Antibody Fv variants against a PepSY domain-containing protein

Target, a PepSY domain-containing protein from Betaproteobacteria: MKIATLLAITTLAASSFSMADNYYCATHPKSEWLAGSVAHTKIVAMGYKVKEFKESGNCYKIEGWNKEGQKVDVYFDPKTLDLVKSKLDD

Starting Fv, each chain numbered sequentially: VH: QVQLVQSGAEVKKPGSSVKVSCKASGGSFDYGYIHWVRQAPGQGLEWMGIIYPSSGKPYYNQRFKGRVTITADESTSTAYMELSSLRSEDTAVYYCARQGLGSGLAAAMDVWGQGTLVTVSS VL: DIVMTQTPLSLSVTPGQPASISCRSSQSLVLPGGTTLLHWYLQKPGQSPQLLIYEASNRFSGVPDRFSGSGSGTDFTLKISRVEAEDVGVYYCMQTLLVPPTFGQGTKLEIK

Predicted starting complex, target first:
């Protein structure tokens, strides 16, 4: 019975980072996320010009420009790199 | 045409720290990520961590847990790796390497520094 | 961590003969969409590692065409069609799919 309390402590440490982030993407354990440098490189290869690459909620997010030169925020699944959401950024 | 030039060899005592520099010449750090990889004498390659110099955000191999600090200074096009609480098994050649962001080179380290020998002995 | 296992760990080759080095990963290195995040490096004696093959099968700029890479999933092969004296050194495979990137143990190639 006393061992069950240790499991709660590990989950609290994982949840503290991004209260304001959009959670468009599926939840994956961080150990399953593609390396950030790989994801960034592949997104550039898709034709985006990237101003900022970061984690946002359950996604990799870029702020930058698409092939048409439009300013965009784009959200990618961090395990598969599927495009989840693309928003024009005024 | 980008070259990575590292600081010179160092001899350190156990328990101390070492800070190795890696300067990009013939270009700038805006070309991609800087990795750090070490090689003990007669041994294989071991990845230590990575930084994107534009963001200054590092990521580490958890094997080094709190002993490694990676930083970058964009104004001098220089990355740094500091390893603390040195032990004799930290004796190795330490390399920096660039991973470019251009198409066709995805996720590969294409330019390597010359290496920096760090010897830890009492 | 993804474990990379190279075989053999050492080989001696008569000049002009082929050489083959295997690399096995503990899990698939293929992204959705088909890209394989497996790379090959050569470290010549006294030198830094240099990139030979990226993404399993693409020769890096300036690499002679006697070097070729193949495989997918978890099993990969580097081949040298005719070994030359300048090919001596230690060959490493490396995965970059997940953090931390990991290397195989290395394969030392020597001339008989």
């Amino acid at each position: 019975m006393k061992i069950a309390t240790l499991l709660a402590i590990t989950t609290l440490a994982a949840s503290s980072f991004s209260m304001a982030d959009n959670y468009y993407c599926a939840t994956h354990p961080k150990s399953e996320w593609l390396a950030g440098s790989v994801a960034h490189t592949k997104i550039v290869a898709m034709g985006y010009k990237v101003k900022e690459f970061k984690e946002s909620g359950n996604c990799y997010k870029i702020e930058g420009w698409n092939k048409e030169g439009q300013k965009v925020d784009v959200y990618f699944d961090p395990k598969t790199l599927d495009l989840v959401k693309s928003k024009l950024d005024d | 045409q980008v070259q990575l030039v590292q600081s010179g060899a160092e001899v350190k005592k156990p328990g101390s720290s070492v800070k190795v520099s890696c300067k990009a010449s013939g270009g700038s750090f805006d070309y991609g990520y800087i990795h750090w990889v070490r090689q003990a004498p007669g041994q294989g390659l071991e990845w230590m961590g990575i930084i994107y110099p534009s963001s200054g955000k590092p990521y580490y191999n958890q094997r080094f847990k709190g002993r490694v600090t990676i930083t970058a200074d964009e104004s001098t096009s220089t990355a740094y790796m500091e390893l603390s609480s040195l032990r004799s098994e930290d004796t190795a050649v330490y390399y920096c390497a660039r991973q470019g962001l251009g198409s066709g080179l995805a996720a590969a380290m294409d330019v390597w520094g010359q290496g920096t020998l760090v010897t830890v002995s009492s | 961590d993804i474990v990379m296992t190279q075989t053999p760990l050492s080989l001696s080759v008569t000049p002009g003969q082929p050489a083959s080095i295997s690399c096995r990963s503990s899990q698939s290195l293929v992204l959705p969409g088909g890209t394989t995040l497996l790379h090959w490096y050569l470290q010549k004696p006294g030198q830094s590692p240099q990139l030979l093959i990226y993404e399993a099968s693409n020769r890096f700029s300036g690499v002679p065409d006697r070097f070729s890479g193949s495989g997918s999933g978890t099993d990969f092969t580097l081949k040298i069609s005719r070994v030359e004296a300048e090919d001596v050194g230690v060959y490493y495979c490396m995965q970059t799919l997940l953090v931390p990137p990991t290397f195989g143990q290395g394969t030392k190639l020597e001339i008989k």

All structures and binding effects described here are computed, not measured.

Round 1 applies light-chain p.Leu98Asn to the starting Fv, the first template. The leucine grazes target Ser31, Glu32 and Trp33. Predicted affinity decreases, and the template stays. The variant cannot be placed reliably, so a preference for a nonpolar side chain here is only a guess.

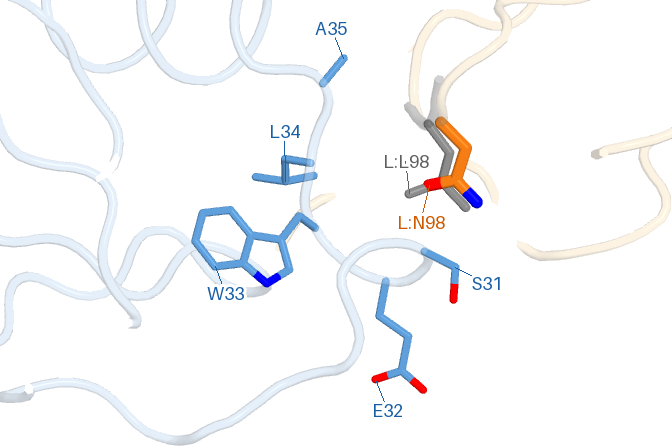
Light-chain p.Leu98Asn on the template's pose, with the old side chain gray, the new one orange and target Ser31 to Ala35 blue. Here and below, any dashes link polar atoms that lie close in one sampled model; some don't hold up in repeat predictions, and the text doesn't count them.

Round 2 combines heavy-chain p.Tyr33Ile with light-chain p.Leu31Val and p.Thr35His. The tyrosine lies against target Ser37 and His40, hydrogen-bonding to the latter; the leucine meets target Leu34, and the threonine brushes Lys42. The set is computed to be unfavorable and is dropped. No dependable pose emerges, though losing the tyrosine's ring and hydroxyl may contribute.

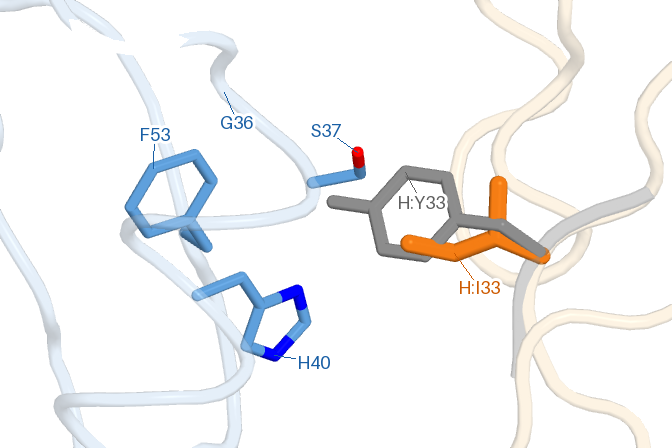
Heavy-chain p.Tyr33Ile on the template's pose, near target Ser37 and His40.

Round 3 makes heavy-chain p.Tyr52Pro, p.Tyr59Met and p.Ala106Gly. The old residues respectively rest on target His40, skim Glu55 and touch Lys42. The combination is predicted to be neutral, leaving the template unchanged. None of the new residues holds a steady contact, and heavy-chain Leu101 leaves target Thr41. A new hydrogen bond from light-chain Thr35 to target Lys42 may compensate.

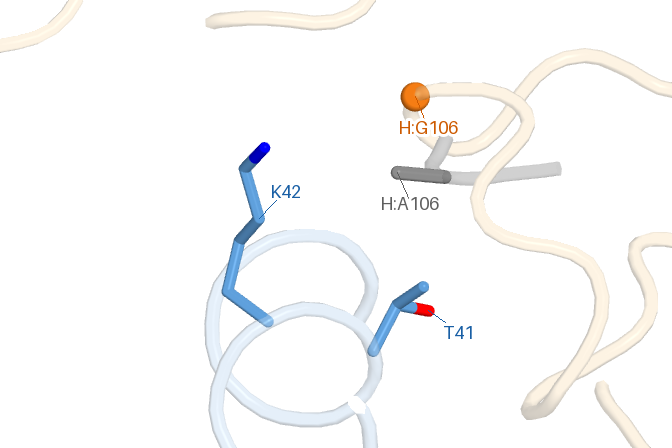
Heavy-chain p.Ala106Gly beside target Thr41 and Lys42.

Round 4 brings together heavy-chain p.Tyr33His, p.Tyr52Gly and p.Gln99Val with light-chain p.Thr96Met. Both tyrosines contact target His40, the glutamine hydrogen-bonds to Ser37 and Thr41, and the threonine grazes Ala35 and Val38. The modelled interaction gets weaker, and nothing is kept. The new geometry is uncertain, but valine cannot supply the glutamine's side-chain hydrogen bonds.

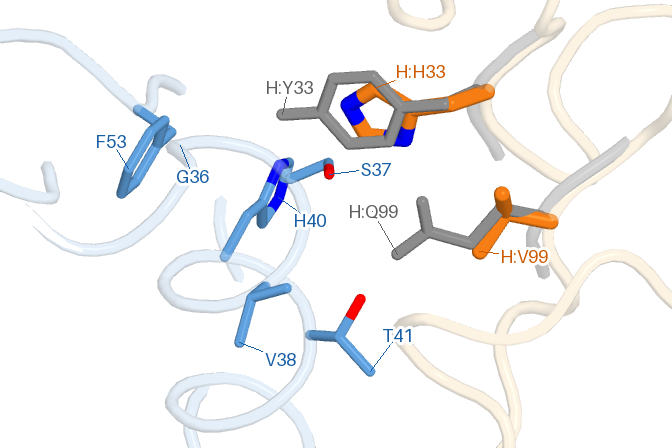
Heavy-chain p.Tyr33His and p.Gln99Val on the template's pose, near target Ser37, His40 and Thr41.

Round 5 changes the same two tyrosines at target His40, with heavy-chain p.Tyr33His and p.Tyr52Met, while light-chain p.Glu55Asp shortens a salt-bridge partner of target Lys42. The result is a predicted loss, with no trustworthy pose, and the template stands. Every set replacing heavy-chain Tyr33 ranks lower, which suggests that it matters, although none isolates it.

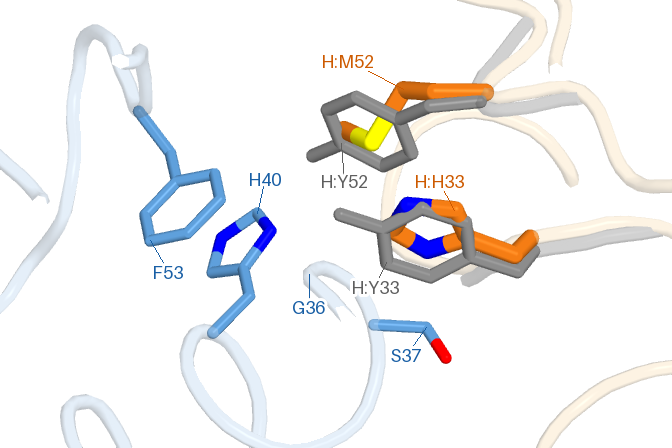
Heavy-chain p.Tyr33His and p.Tyr52Met on the template's pose, near target Ser37 and His40.

Round 6 tests light-chain p.Val99Asn, where the CDR-L3 valine sits against target Ala35. The replacement is predicted to be beneficial and enters the template. Asparagine sits against the same alanine, so that contact does not explain the gain. An amide may better suit the polar backbone of this target loop.

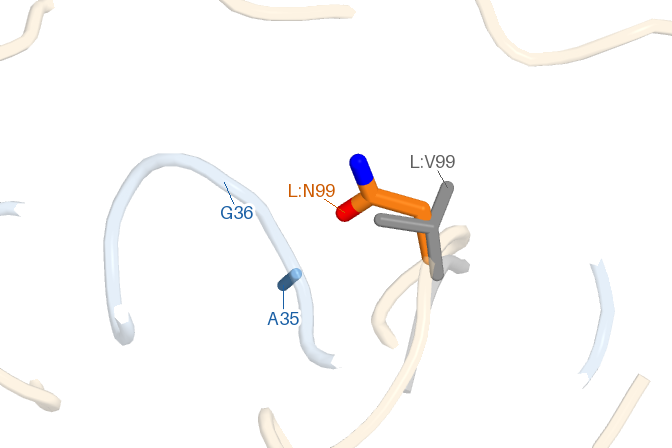
Light-chain p.Val99Asn beside target Ala35 and Gly36.

Round 7 introduces heavy-chain p.Leu101Asn in CDR-H3, where leucine covers target His40 and Thr41. Predicted affinity decreases, so leucine remains. Asparagine keeps only a faint contact with Thr41, suggesting that this face of the target helix needs the larger nonpolar surface.

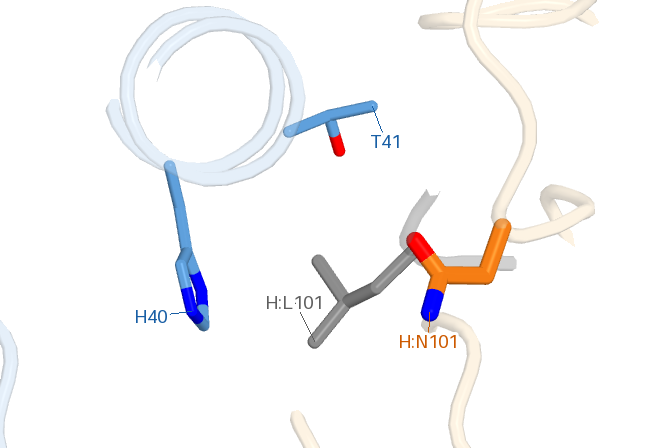
Heavy-chain p.Leu101Asn beside target His40 and Thr41.

Round 8 joins heavy-chain p.Leu101Ser and p.Gly102Trp to light-chain p.Thr35Glu and p.Asn99Lys. On the target, the leucine covers His40 and Thr41, the glycine skims Thr41 and Val44, the threonine brushes Lys42, and the asparagine meets Ala35. A large predicted loss rules the set out. Its placement is unresolved; lost leucine packing and crowding by tryptophan are both plausible causes.

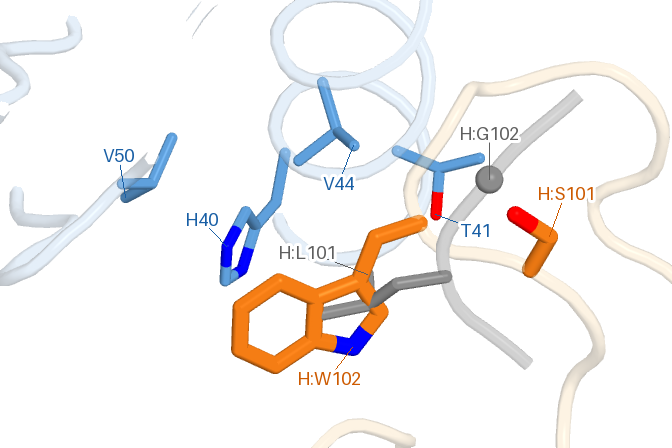
Heavy-chain p.Leu101Ser and p.Gly102Trp on the template's pose, near target His40, Thr41 and Val44.

Round 9 comprises heavy-chain p.Gly102Asp and light-chain p.Leu98Tyr and p.Asn99His. The glycine lies close to target Thr41 and Val44, while the leucine contacts Glu32 and the asparagine Ala35. The modelled interaction gets much weaker, and the template is retained. Without a reliable pose, the cost cannot be divided between the new CDR-H3 charge and the CDR-L3 rings.

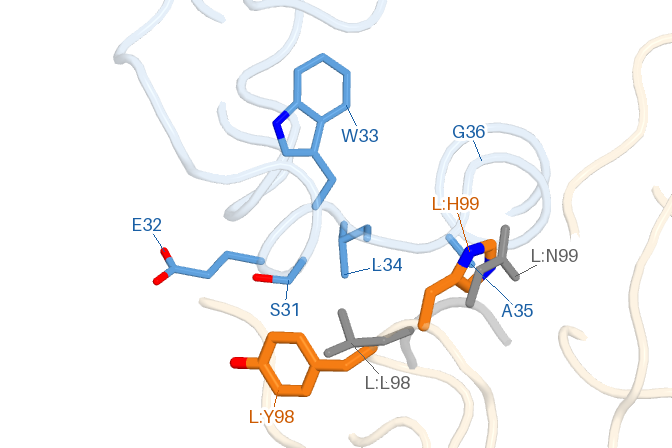
Light-chain p.Leu98Tyr and p.Asn99His along target Ser31 to Gly36.

Round 10 makes heavy-chain p.Leu101Ser and p.Ala106Thr with light-chain p.Thr96Asn and p.Leu98Gly. The heavy-chain leucine covers target His40 and Thr41, and the light-chain leucine meets Glu32; the alanine grazes target Thr41, and the threonine Ala35 and Val38. This is computed to be strongly unfavorable and is discarded. New contacts are uncertain, but removing both leucines probably strips packing from two patches at once.

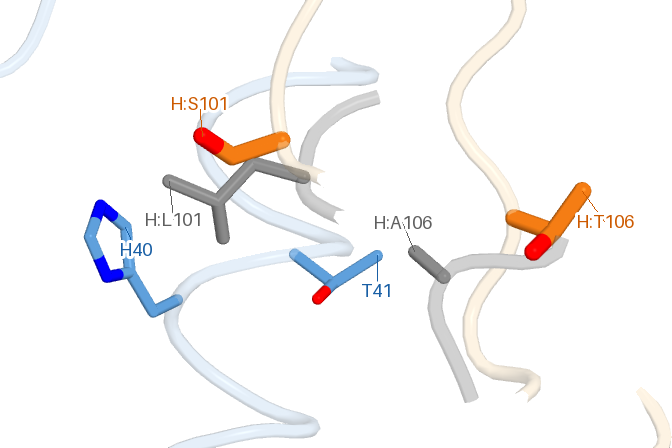
Heavy-chain p.Leu101Ser and p.Ala106Thr beside target His40 and Thr41.

Round 11 tries light-chain p.Gly33Asp at a CDR-L1 glycine with no lasting target contact. Predicted affinity is essentially unchanged, and so is the template. The aspartate forms a salt bridge with target Lys42 and light-chain Thr35 gains a hydrogen bond to it, but light-chain Glu55 loses its bridge. The lysine appears to trade one acidic partner for another.

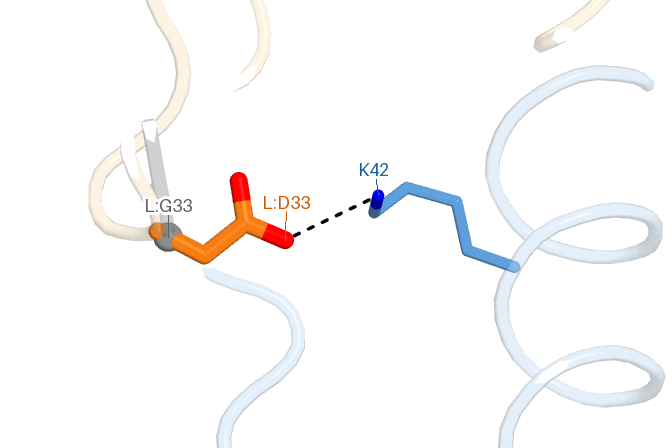
Light-chain p.Gly33Asp beside target Lys42.

Round 12 examines heavy-chain p.Ala107His, at a CDR-H3 alanine that just reaches target Thr41. The replacement is predicted to be deleterious and is not kept. Histidine presses on target Val38 and Thr41, and light-chain Leu31 also reaches Val38, while the bridge from light-chain Glu55 to target Lys42 disappears. That loss, or burial of a polar ring, may outweigh the added packing.

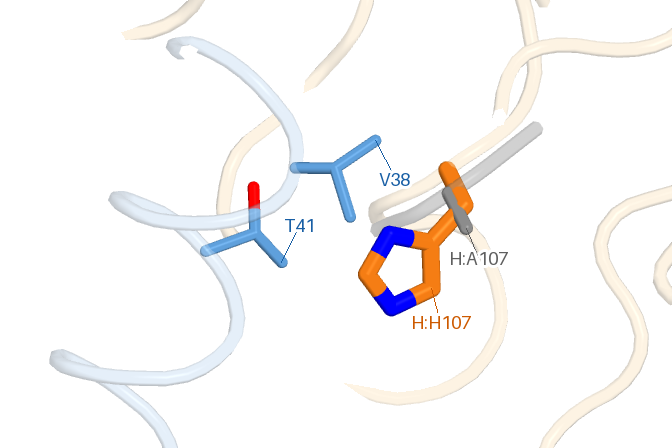
Heavy-chain p.Ala107His beside target Val38 and Thr41.

Round 13 combines heavy-chain p.Phe29Ile with light-chain p.Thr35Asp and p.Thr96Asn. The phenylalanine has no stable target contact; the first threonine brushes target Lys42, and the second Ala35 and Val38. Predicted affinity increases greatly, and all three enter the template. The aspartate lies against target Lys42 in a salt bridge, the asparagine settles on Val38, and the isoleucine still makes no steady contact. Charge pairing is a likely contributor, though no replacement is tested alone.

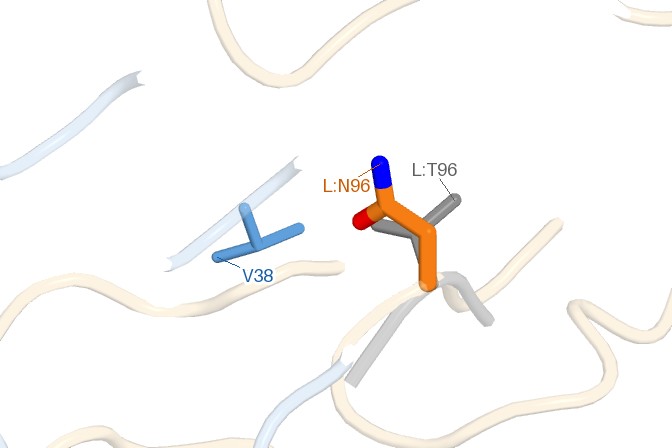
Light-chain p.Thr96Asn beside target Val38.

Round 14 applies heavy-chain p.Ala107Leu with light-chain p.Gly33Asp, p.Asp35Thr and p.Leu97Ile. The alanine skims target Thr41, the glycine has no steady partner, and the aspartate pairs with target Lys42. The leucine contacts target Leu34 and shares a backbone hydrogen bond with Ala35. The set is computed to be favorable and becomes the template.

Target Lys42 now has a salt bridge to light-chain Asp33 and a hydrogen bond to the restored Thr35. Light-chain Ile97 preserves the leucine's contacts, heavy-chain Leu107 rests on target Thr41, and light-chain Leu31 gains target Val38. The added nonpolar packing may outweigh what is lost: the light-chain Glu55 bridge, and the hydrogen bonds from heavy-chain Gln99 to target Thr41 and the Ser37 backbone.

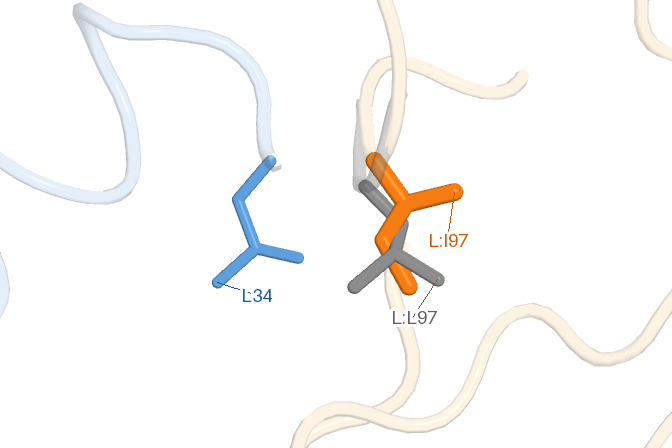
Light-chain p.Leu97Ile beside target Leu34.

Round 15 introduces heavy-chain p.Ile50Leu, p.Gln99Lys and p.Leu101Ser with light-chain p.Ile97Arg. The old heavy-chain residues respectively graze target Ser37, hydrogen-bond to it, and cover His40 and Thr41; the light-chain isoleucine engages target Leu34 and Ala35. The set is predicted to be strongly deleterious, and the template holds. No pose is dependable, but two new positive charges and a lost leucine may fit poorly against these largely uncharged residues.

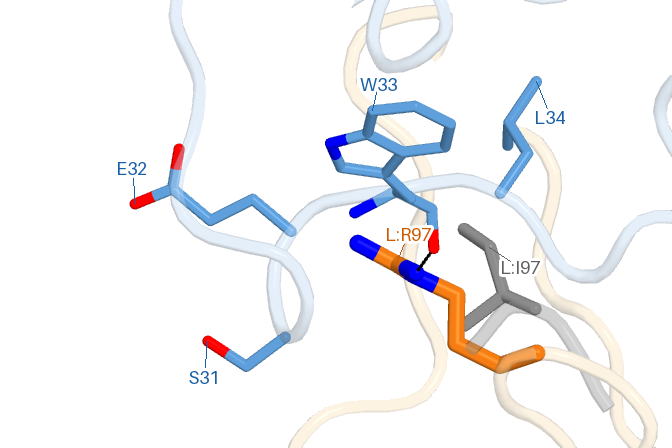
Light-chain p.Ile97Arg along target Ser31 to Leu34.

Round 16 makes heavy-chain p.Tyr52Phe with light-chain p.Asn96Met, p.Leu98Phe and p.Asn99Asp. In that order, the old residues contact target His40, brush Ala35 and Val38, lie on Glu32 and Leu34, and meet Ala35. The predicted loss is large, and the set is dropped. Heavy-chain Phe52 leaves target His40 and only skims Gly36 and Ser37. Light-chain Met96 makes faint contacts, while light-chain Phe98 adds target Trp33 and light-chain Pro32 adds target Leu34. Light-chain Asp99 stays on target Ala35, where a partly buried charge may be costly, as may the reduced packing at His40.

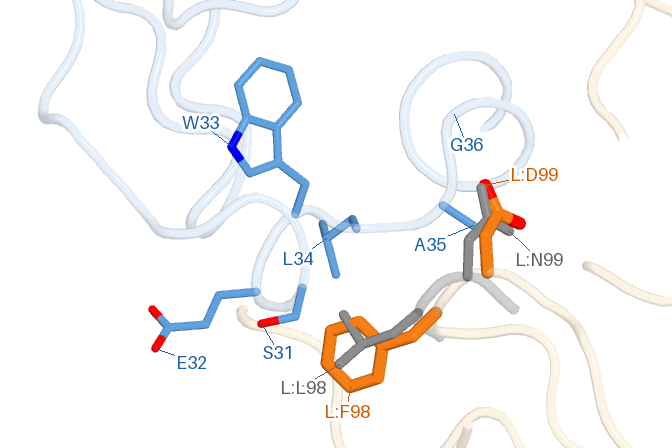
Light-chain p.Leu98Phe and p.Asn99Asp along target Ser31 to Gly36.

The best design is the round 14 template, which ranks far above the start in predicted binding and has a confidently modelled interface. It carries heavy-chain p.Phe29Ile and p.Ala107Leu, and light-chain p.Gly33Asp, p.Thr96Asn, p.Leu97Ile and p.Val99Asn.

Its sequence: VH: QVQLVQSGAEVKKPGSSVKVSCKASGGSIDYGYIHWVRQAPGQGLEWMGIIYPSSGKPYYNQRFKGRVTITADESTSTAYMELSSLRSEDTAVYYCARQGLGSGLALAMDVWGQGTLVTVSS VL: DIVMTQTPLSLSVTPGQPASISCRSSQSLVLPDGTTLLHWYLQKPGQSPQLLIYEASNRFSGVPDRFSGSGSGTDFTLKISRVEAEDVGVYYCMQNILNPPTFGQGTKLEIK

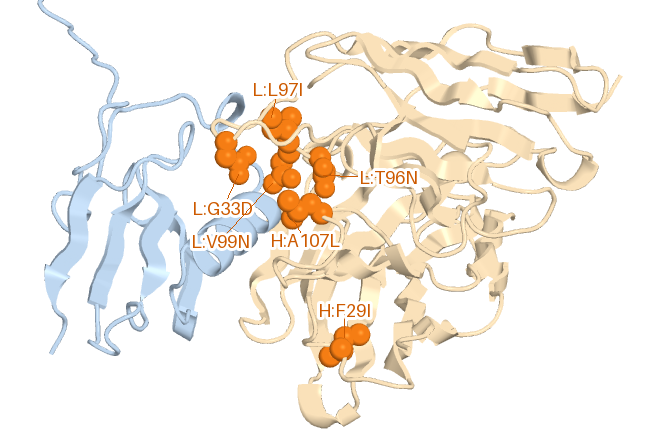
The final complex, with the target pale blue, the binder pale orange and side chains that differ from the start as orange spheres.

The predictions favor a binder that covers the target helix from Ser37 to Lys42 and the loop just before it. Against target Ser37, His40 and Thr41, they favor the ring and hydroxyl of heavy-chain Tyr33, a hydrogen-bonding heavy-chain Gln99, and leucines at heavy-chain 101 and 107. Single replacements argue against asparagine at 101 and histidine at 107. Heavy-chain Tyr52 adds packing on target His40, though one neutral set does without it, and heavy-chain Lys57 pairs with target Glu52.

At target Lys42, the predictions favor an acid at light-chain 33 or 35, although merely exchanging salt-bridge partners brings no gain. Around target Glu32, Leu34 and Val38, they favor aliphatic side chains at light-chain 31, 37, 97 and 98. Target Ala35 is best served by the backbone hydrogen bond from light-chain 97 and a neutral asparagine at light-chain 99. They disfavor sets that shrink heavy-chain Leu101 or light-chain Leu98, replace heavy-chain Tyr33, Gln99 or Gly102, or put charges or rings at light-chain 97 to 99.